# A Helical Minibinder for a CENP-V/GFA Domain

The target is a CENP-V/GFA domain-containing protein from Mucorineae fungi, and the sequence used may represent one domain of it. The binding site combines β-strands with neighbouring loops and is faced by the two helices of a 64-residue minibinder.

Target sequence: MSNKSLQGACMCGAIQFKLKGLPKKSAICHCLDCQKSAGSAFQTSSVYAASDVDIIDPEGHLKKYVVPGNKVGSGHEKHKYFCDVCGCPVYNMPMKEEGKIMVIKTGLIDAEEGKGGLHAYKELKPQAELFTRSRANYLSALNNVDQFDTGFTPTK

Starting binder: GPPTLAENRTLWRAARREYQDLYHRVENGIGIDSYAEAYATLAALRRIMRELGIEIQRLTRELQ

A model of the two together, with the target as the first chain:
């Protein structure tokens, strides 16, 4: 379990990553920023310590977009990383945690070798839904998943 | 000898072109005889690119 290694890539493959173990937390986020970033009703996220993530970007395509702290609920900047070749969002770094946390976009994580991508989603089932006040009205809450009106709190 | 930085970059770019081509064909159902084999090939190409990418980064650091 703790020795499981995962990997993933952006849509075009230019940026890849390796992950040590399963995420500390896994969630669906319904907030407007996540809807816009994903171009979707929600974003899926896998929270890792930065020390458990190895980014492989030999051609330098990983770019950063900074959300200013005055537009983030925590009051601290959020750095959003994406591939400049294919546009794919890769991970966010909330600066409240001083760069120690990387929020990996779960959809980029590969399935087990030799299987389709669907298996990665089964292993990474969200433990929580965040910003449920913004959930699209055609979606229902997931069964057996914690529901939060806003984001995670420090005590969680 | 072992591959140079330029040779690794050439191999990486070639693998990425093959990856993008197969990805496109899988996504659109073009000329795919076995999706299981196609998915396995995509995974292999990602692994090749990952290994080459690690080596390219290592060699780049040695030049700095």
């Amino acid at each position: 379990m703790s020795n499981k290694s995962l990997q993933g890539a952006c849509m075009c493959g230019a940026i890849q990553f390796k992950l040590k173990g399963l995420p500390k937390k896994s969630a669906i986020c319904h907030c407007l920023d996540c809807q816009k970033s994903a171009g979707s009703a929600f974003q899926t996220s896998s929270v890792y310590a930065a020390s458990d993530v190895d980014i492989i970007d030999p051609e330098g395509h990983l770019k950063k977009y900074v959300v200013p702290g005055n537009k983030v609920g925590s009051g601290h900047e959020k750095h959003k990383y994406f591939c400049d070749v294919c546009g794919c969002p890769v991970y966010n770094m909330p600066m409240k945690e001083e760069g120690k946390i990387m929020v990996i976009k779960t959809g980029l994580i590969d399935a087990e070798e030799g299987k389709g991508g669907l298996h990665a989603y089964k292993e990474l089932k969200p433990q929580a839904e965040l910003f449920t006040r913004s959930r699209a009205n055609y979606l229902s809450a997931l069964n057996n998943v914690d529901q939060f009106d806003t984001g995670f709190t420090p005590t969680k | 000898g072992p591959p140079t930085l330029a040779e690794n970059r050439t191999l990486w770019r070639a693998a990425r072109r093959e990856y993008q081509d197969l990805y496109h064909r899988v996504e659109n159902g073009i000329g795919i005889d076995s999706y299981a084999e196609a998915y396995a090939t995509l995974a292999a190409l990602r692994r090749i690119m990952r290994e080459l990418g690690i080596e390219i980064q290592r060699l780049t650091r040695e030049l700095q």

The binder's first helix lies along the target's Met11–Ala14 loop and beside Pro58 and Glu59. The second crosses the target's strand residues Gln16, Lys18 and Ile56 and reaches its Asp110. All structures and shifts in binding described here are computed, and none has been confirmed by measurement.

Each mutant is compared with the parent sequence, the best design up to that point. Changed residues always belong to the binder.

## Leucine at 23, lysine at 50

The first mutant has leucine in place of Tyr23, which rests on the target's Met11, and lysine in place of Arg50, which hydrogen-bonds to the target's Gln16 and contacts its Gln7, Lys18 and Ile56. Once these are introduced, the binder becomes a weaker binder in the prediction, so the parent stays.

Leu23 only grazes Met11, Lys50 bonds to Gln7 instead, and the binder's Arg9 loses its hydrogen bond to the target's Pro58. New contacts from the binder's Arg46 apparently do not compensate.

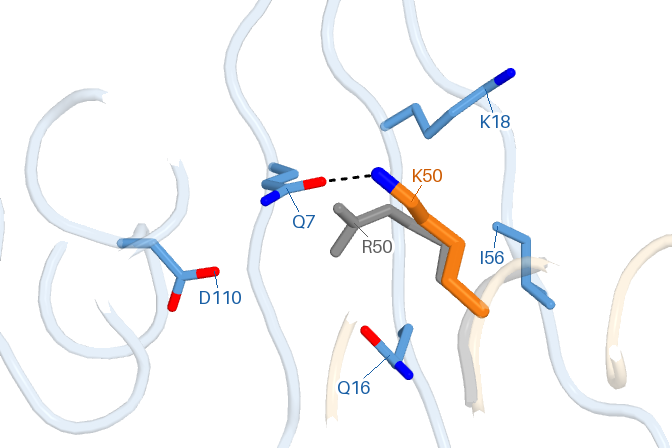
Lysine replaces Arg50 near target Gln7, Gln16, Lys18 and Ile56, with the old side chain gray, the new one orange and target residues blue. The close-ups each come from a single predicted structure, whose polar contacts are dashed; only those that persist from model to model count as bonds in the text.

## Glutamate at 9 and 56

Glutamate goes in place of both Arg9, which bonds to the target's Pro58 backbone and pairs with its Glu59, and Ile56, which leans on Pro58. With these in place, the binder is predicted to bind far worse.

No reliable bound arrangement emerges. Added negative charge near Glu59 and lost nonpolar contact are both plausible causes.

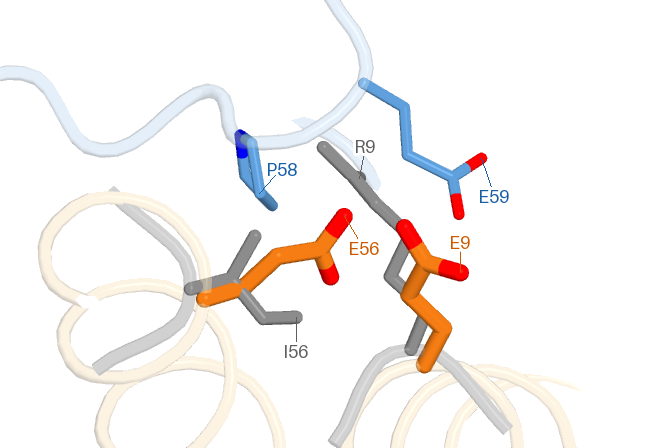
Glutamates replace the binder's Arg9 and Ile56 near target Pro58 and Glu59.

## Histidine at 13, phenylalanine at 23, alanine at 53

Histidine stands in place of Arg13, a salt-bridge partner of the target's Glu59, and phenylalanine in place of Tyr23, beside its Met11. Alanine replaces Gly53, which skims the target's Ile56 and Pro58. Given these changes, the binder is expected to bind far worse.

The complex cannot be placed with confidence. Mostly uncharged histidine is a poor partner for glutamate, and even a methyl group may crowd position 53.

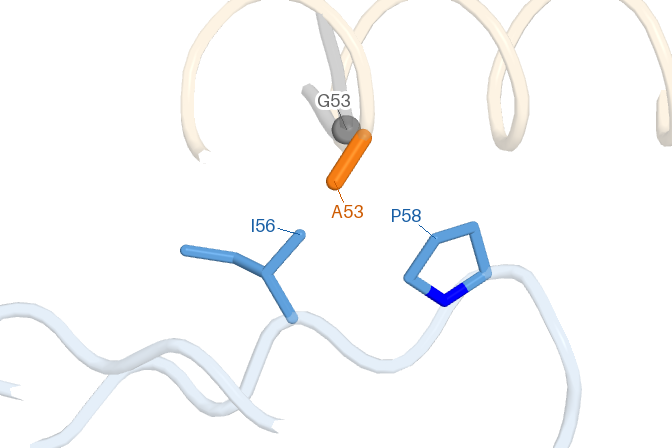
Alanine replaces Gly53 beside target Ile56 and Pro58.

## Glutamate at 9 and 19, tyrosine at 20

This mutant has glutamate in place of Arg9, next to the target's Glu59, and of Tyr19, which covers its Cys12 and Gly13. Tyrosine replaces Gln20, which brushes Cys12. The combination appears to impair predicted binding.

None of the new residues keeps a steady contact, and the binder's Tyr23 leaves Met11, although its Arg16 now pairs with Glu59. Losing aromatic cover over the loop probably contributes.

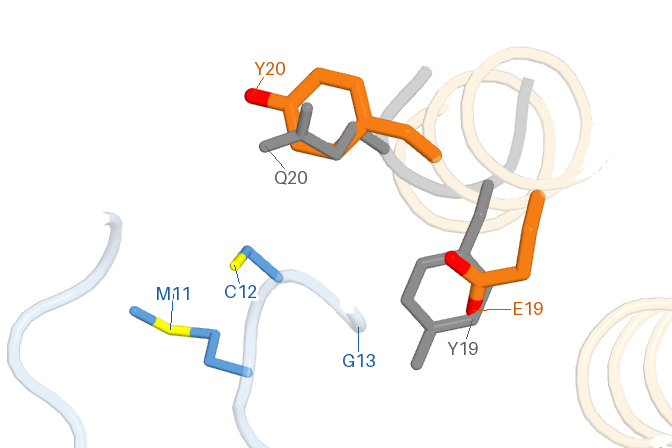
Glutamate and tyrosine replace Tyr19 and Gln20 near target Met11, Cys12 and Gly13.

## Tyrosine at 47, methionine at 57

Tyrosine goes in place of Arg47, which has no lasting target contact, and methionine in place of Gln57, which touches the target's Ile56 and bonds to its Asp57 backbone. Against the parent sequence, the computed outcome is a wash, and neither change is kept.

Tyr47 also stays clear, while Met57 lies along the target's Ile56, Asp57 and Pro58. Broader packing may offset the missing hydrogen bond.

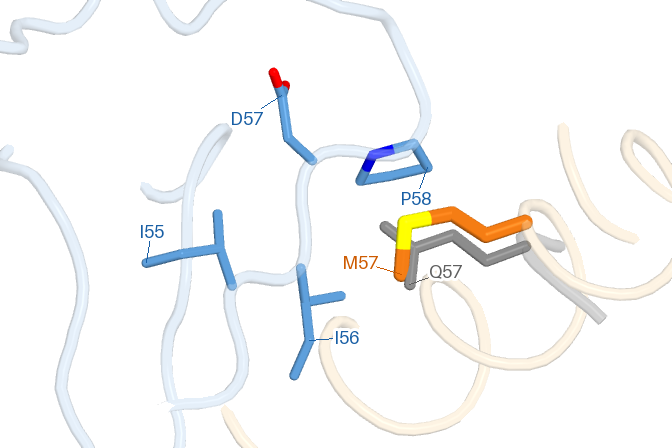
Methionine replaces Gln57 alongside target Ile55, Ile56, Asp57 and Pro58.

## Lysine at 16, glutamine at 46, asparagine at 56

Lysine stands in place of Arg16, which bonds to the target's Cys12 backbone and contacts its Ala14. Glutamine replaces Arg46, a partner of the target's Gln16 and Asp110, and asparagine replaces Ile56, beside its Pro58. The predicted effect is strongly unfavorable.

No dependable binding mode is found. Glutamine cannot form a salt bridge and asparagine offers proline little nonpolar surface, but their contributions cannot be separated.

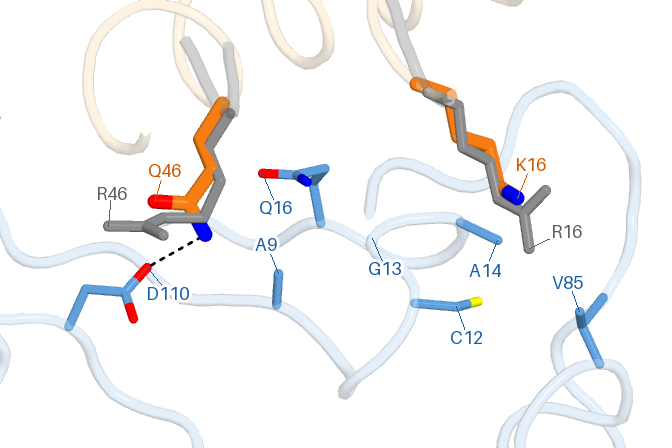
Lysine and glutamine replace Arg16 and Arg46 near target Cys12, Ala14, Gln16 and Asp110.

## Glutamine at 13, leucine at 56, proline at 57

Here glutamine is in place of Arg13, leucine in place of Ile56 and proline in place of Gln57. The old residues engage the target's Glu59, Pro58 and Ile56–Asp57, respectively. Once the changes are introduced, predicted binding becomes far weaker.

The binder's position is left uncertain. The charge at 13 is gone again, and proline may distort the second helix, so leucine's own effect is unknown.

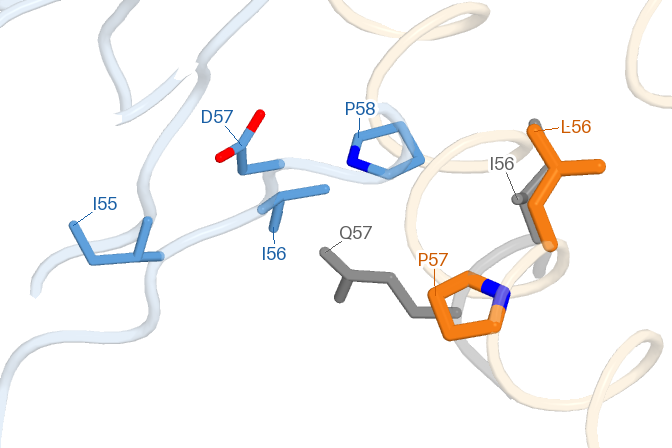
Leucine and proline replace the binder's Ile56 and Gln57 near target Ile55 through Pro58.

## Threonine at 46, tryptophan at 56

Threonine goes in place of Arg46, the partner of the target's Asp110, and tryptophan in place of Ile56, against its Pro58. With this pair in place, the binder is modelled as binding far worse.

No convincing complex forms. Short, neutral threonine cannot reproduce the salt bridge, and tryptophan may be the wrong shape for isoleucine's space.

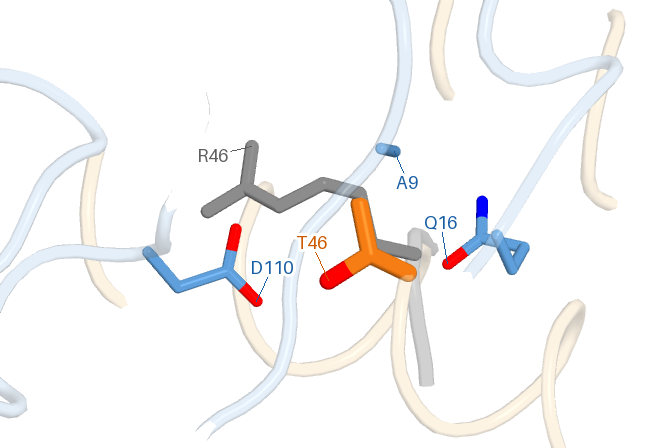
Threonine replaces Arg46 near target Ala9, Gln16 and Asp110.

## Proline at 47, asparagine at 49, serine at 54

Proline stands in place of Arg47, which makes no steady contact, asparagine in place of Met49, on the target's Gly13, and serine in place of Ile54, on its Ile56. If given these, the binder is expected to bind far worse.

Asn49 and Ser54 hardly reach the target. The binder's Tyr19, Tyr23 and Arg46 lose contacts, while its Arg16 and Gln20 gain some. Lost hydrophobic packing and a proline within the helix could each be responsible.

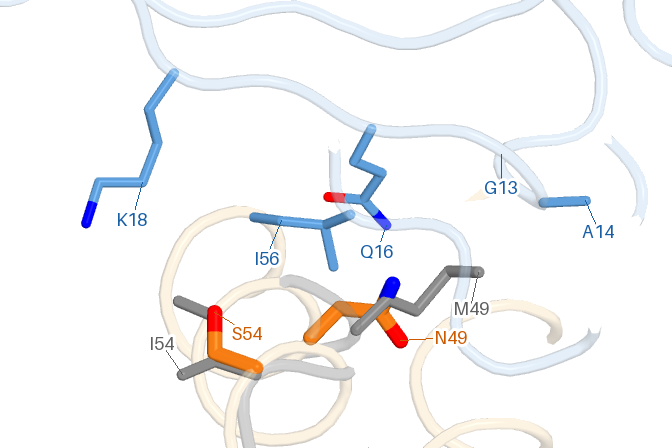
Asparagine and serine replace Met49 and Ile54 near target Gly13, Gln16 and Ile56.

## Phenylalanine at 39, histidine at 53

Phenylalanine goes in place of Tyr39, which rests on the target's Gly116, and histidine in place of Gly53, close to its Ile56 and Pro58. The pair appears to impair predicted binding severely.

The docking becomes unreliable. Position 39 loses only a hydroxyl, so crowding at 53 seems the likelier cause, as with alanine, though neither change is tested alone.

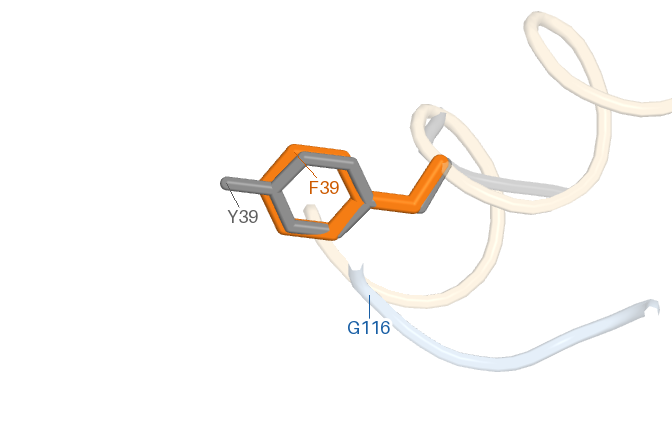
Phenylalanine replaces Tyr39 near target Gly116, with the mutant laid onto the parent's pose.

## Alanine at 16, valine at 54

This mutant has alanine in place of Arg16, which meets the target's Cys12 and Ala14, and valine in place of Ile54, on its Ile56. The predicted outcome is roughly even with the parent, which is retained.

Val54 preserves the hydrophobic contact. Ala16 no longer engages the target, but the binder's Gln20 now bonds to the Cys12 backbone, perhaps standing in for arginine.

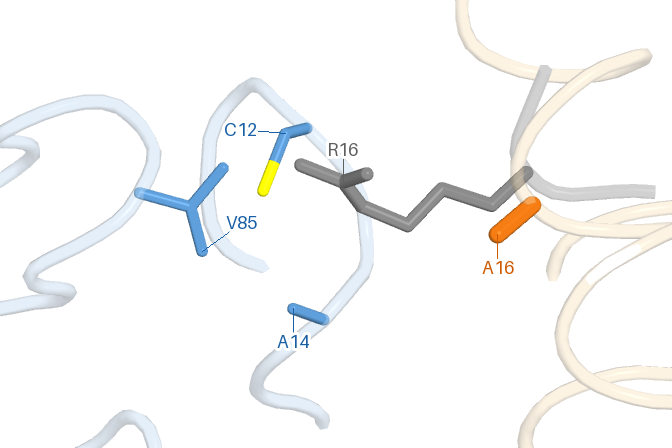
Alanine replaces Arg16 near target Cys12, Ala14 and Val85.

## Tryptophan at 16, glutamate at 30

Tryptophan stands in place of Arg16, beside the target's Cys12 and Ala14, and glutamate in place of Ile30, a loop residue without steady target contact. The predicted effect is favorable, and this mutant becomes the parent sequence.

Trp16 keeps the Cys12 backbone hydrogen bond and the contacts with Cys12 and Ala14, and also reaches the target's Val85. An indole suits this spot because it combines a donor with a broad nonpolar face. Glu30 remains off the interface, making tryptophan the likelier contributor, though this is not isolated.

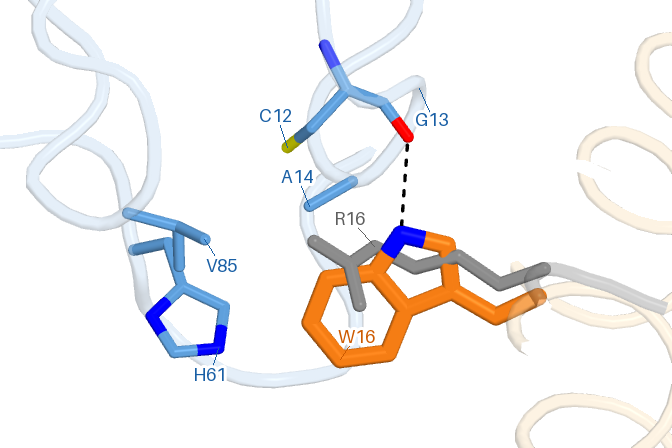
Tryptophan replaces Arg16 among target Cys12, Gly13, Ala14, His61 and Val85.

## Glutamate at 6, arginine at 20 and 23

Glutamate goes in place of Ala6, which has no steady contact, and arginine in place of both Gln20, grazing the target's Cys12, and Tyr23, on its Met11. Once these are introduced, the binder is predicted to bind more tightly, and all three join the parent sequence.

Arg23 hydrogen-bonds to the Met11 backbone, Arg20 still only brushes Cys12, and Glu6 stays clear. The binder's Arg46 gains contacts with the target's Ala9 and Gln16, while its Arg9 releases Pro58 and Glu59. The new backbone bond may help, but credit belongs to the set.

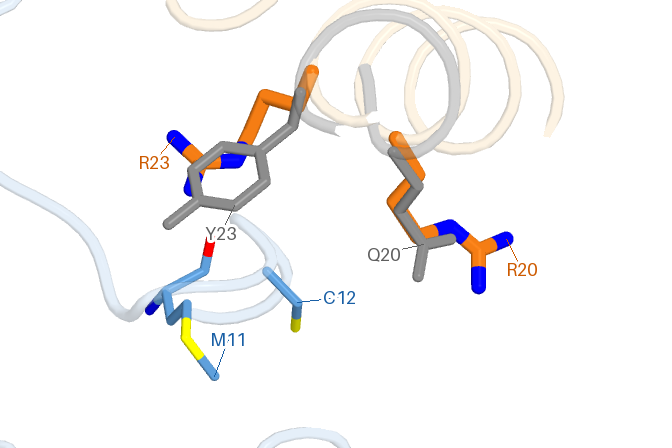
Arginines replace Gln20 and Tyr23 beside target Met11 and Cys12.

## Valine at 16 and 57, leucine at 39

Valine stands in place of Trp16, on the target's Cys12, Ala14 and Val85, and of Gln57, bonded to its Asp57 backbone. Leucine replaces Tyr39, on its Gly116. With these in place, the binder is expected to bind far worse.

Val16 and Leu39 scarcely touch the target, and Val57 contacts Pro58 instead. The binder's Arg20 settles against Cys12, but its Arg46 loses its recent gains. Since alanine at 16 and methionine at 57 were tolerated earlier, accumulated losses are a likelier explanation than one missing bond.

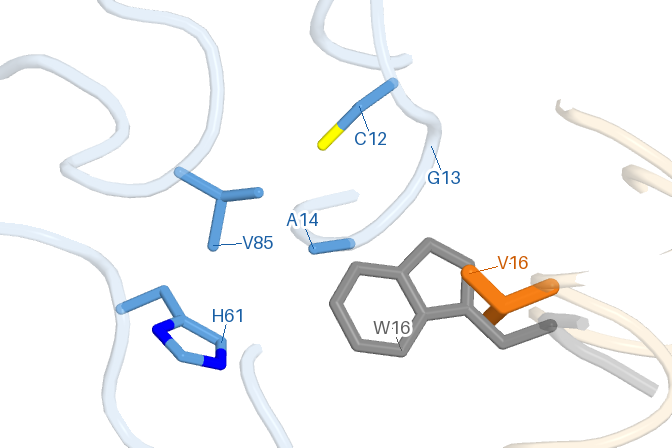
Valine replaces Trp16 near target Cys12, Ala14 and Val85.

## Arginine at 12, leucine at 53

Arginine goes in place of Trp12, which spans the target's Ala14, Pro58 and Glu59, and leucine in place of Gly53, near its Ile56 and Pro58. If given both, the binder will likely bind far worse, according to the prediction.

No trustworthy arrangement remains. Arginine could in principle pair with Glu59, but it lacks tryptophan's broad ring surface, and position 53 again gains bulk.

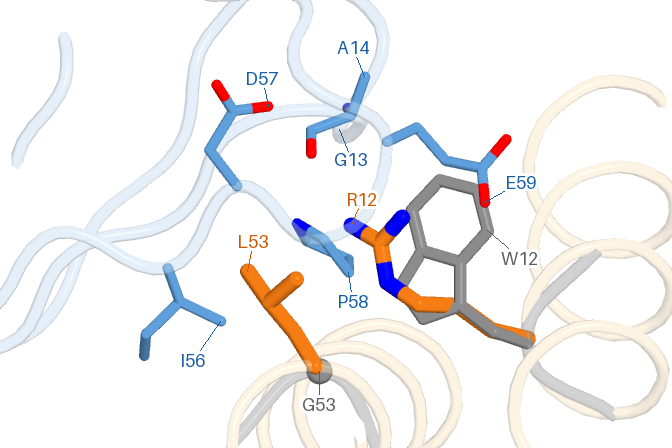
Arginine and leucine replace Trp12 and Gly53 near target Ala14, Ile56, Pro58 and Glu59, with the mutant laid onto the parent's pose.

## Lysine at 19, tryptophan at 46, alanine at 49

Lysine stands in place of Tyr19 and alanine in place of Met49, both of which contact the target's Gly13. Tryptophan replaces Arg46, which engages its Ala9, Gln16 and Asp110. Together they appear to impair predicted binding greatly.

The binder finds no well-defined position, probably because loop packing and a salt bridge are removed together.

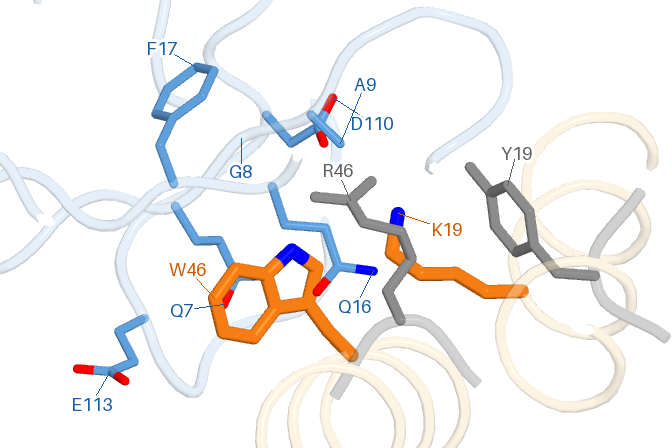
Tryptophan and lysine replace Arg46 and Tyr19, shown with target Ala9, Gln16 and Asp110.

## What the target asks of a binder

The best design carries Glu6, Trp16, Arg20, Arg23 and Glu30. It is predicted to bind far better than the starting binder, with a confidently modelled interface.

Final binder: GPPTLEENRTLWRAAWREYRDLRHRVENGEGIDSYAEAYATLAALRRIMRELGIEIQRLTRELQ

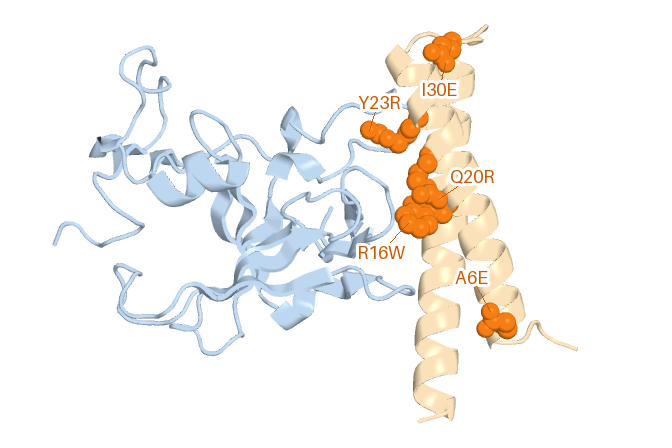
The final complex shows the target in pale blue, the binder in pale orange and side chains differing from the start as orange spheres.

The predictions favor covering the target's Met11–Ala14 loop with large side chains, namely the binder's Trp12, Trp16, Tyr19 and Met49, while Trp16 and Arg23 donate hydrogen bonds to its backbone. They favor arginines at 13 and 46, opposite the target's Glu59 and Asp110, whereas the salt bridge from position 9 seems dispensable. Arg50, beside the target's Gln16, and Tyr39, on its Gly116, are best retained.

Against the target's Ile56–Pro58 stretch, the predictions favor glycine at binder position 53, isoleucine or valine at 54, isoleucine at 56, and glutamine or methionine at 57. They disfavor any side chain at 53, proline in the second helix, neutral residues at 13 or 46, and glutamate facing Glu59. Because every mutant combines changes, these single-position preferences remain inferences.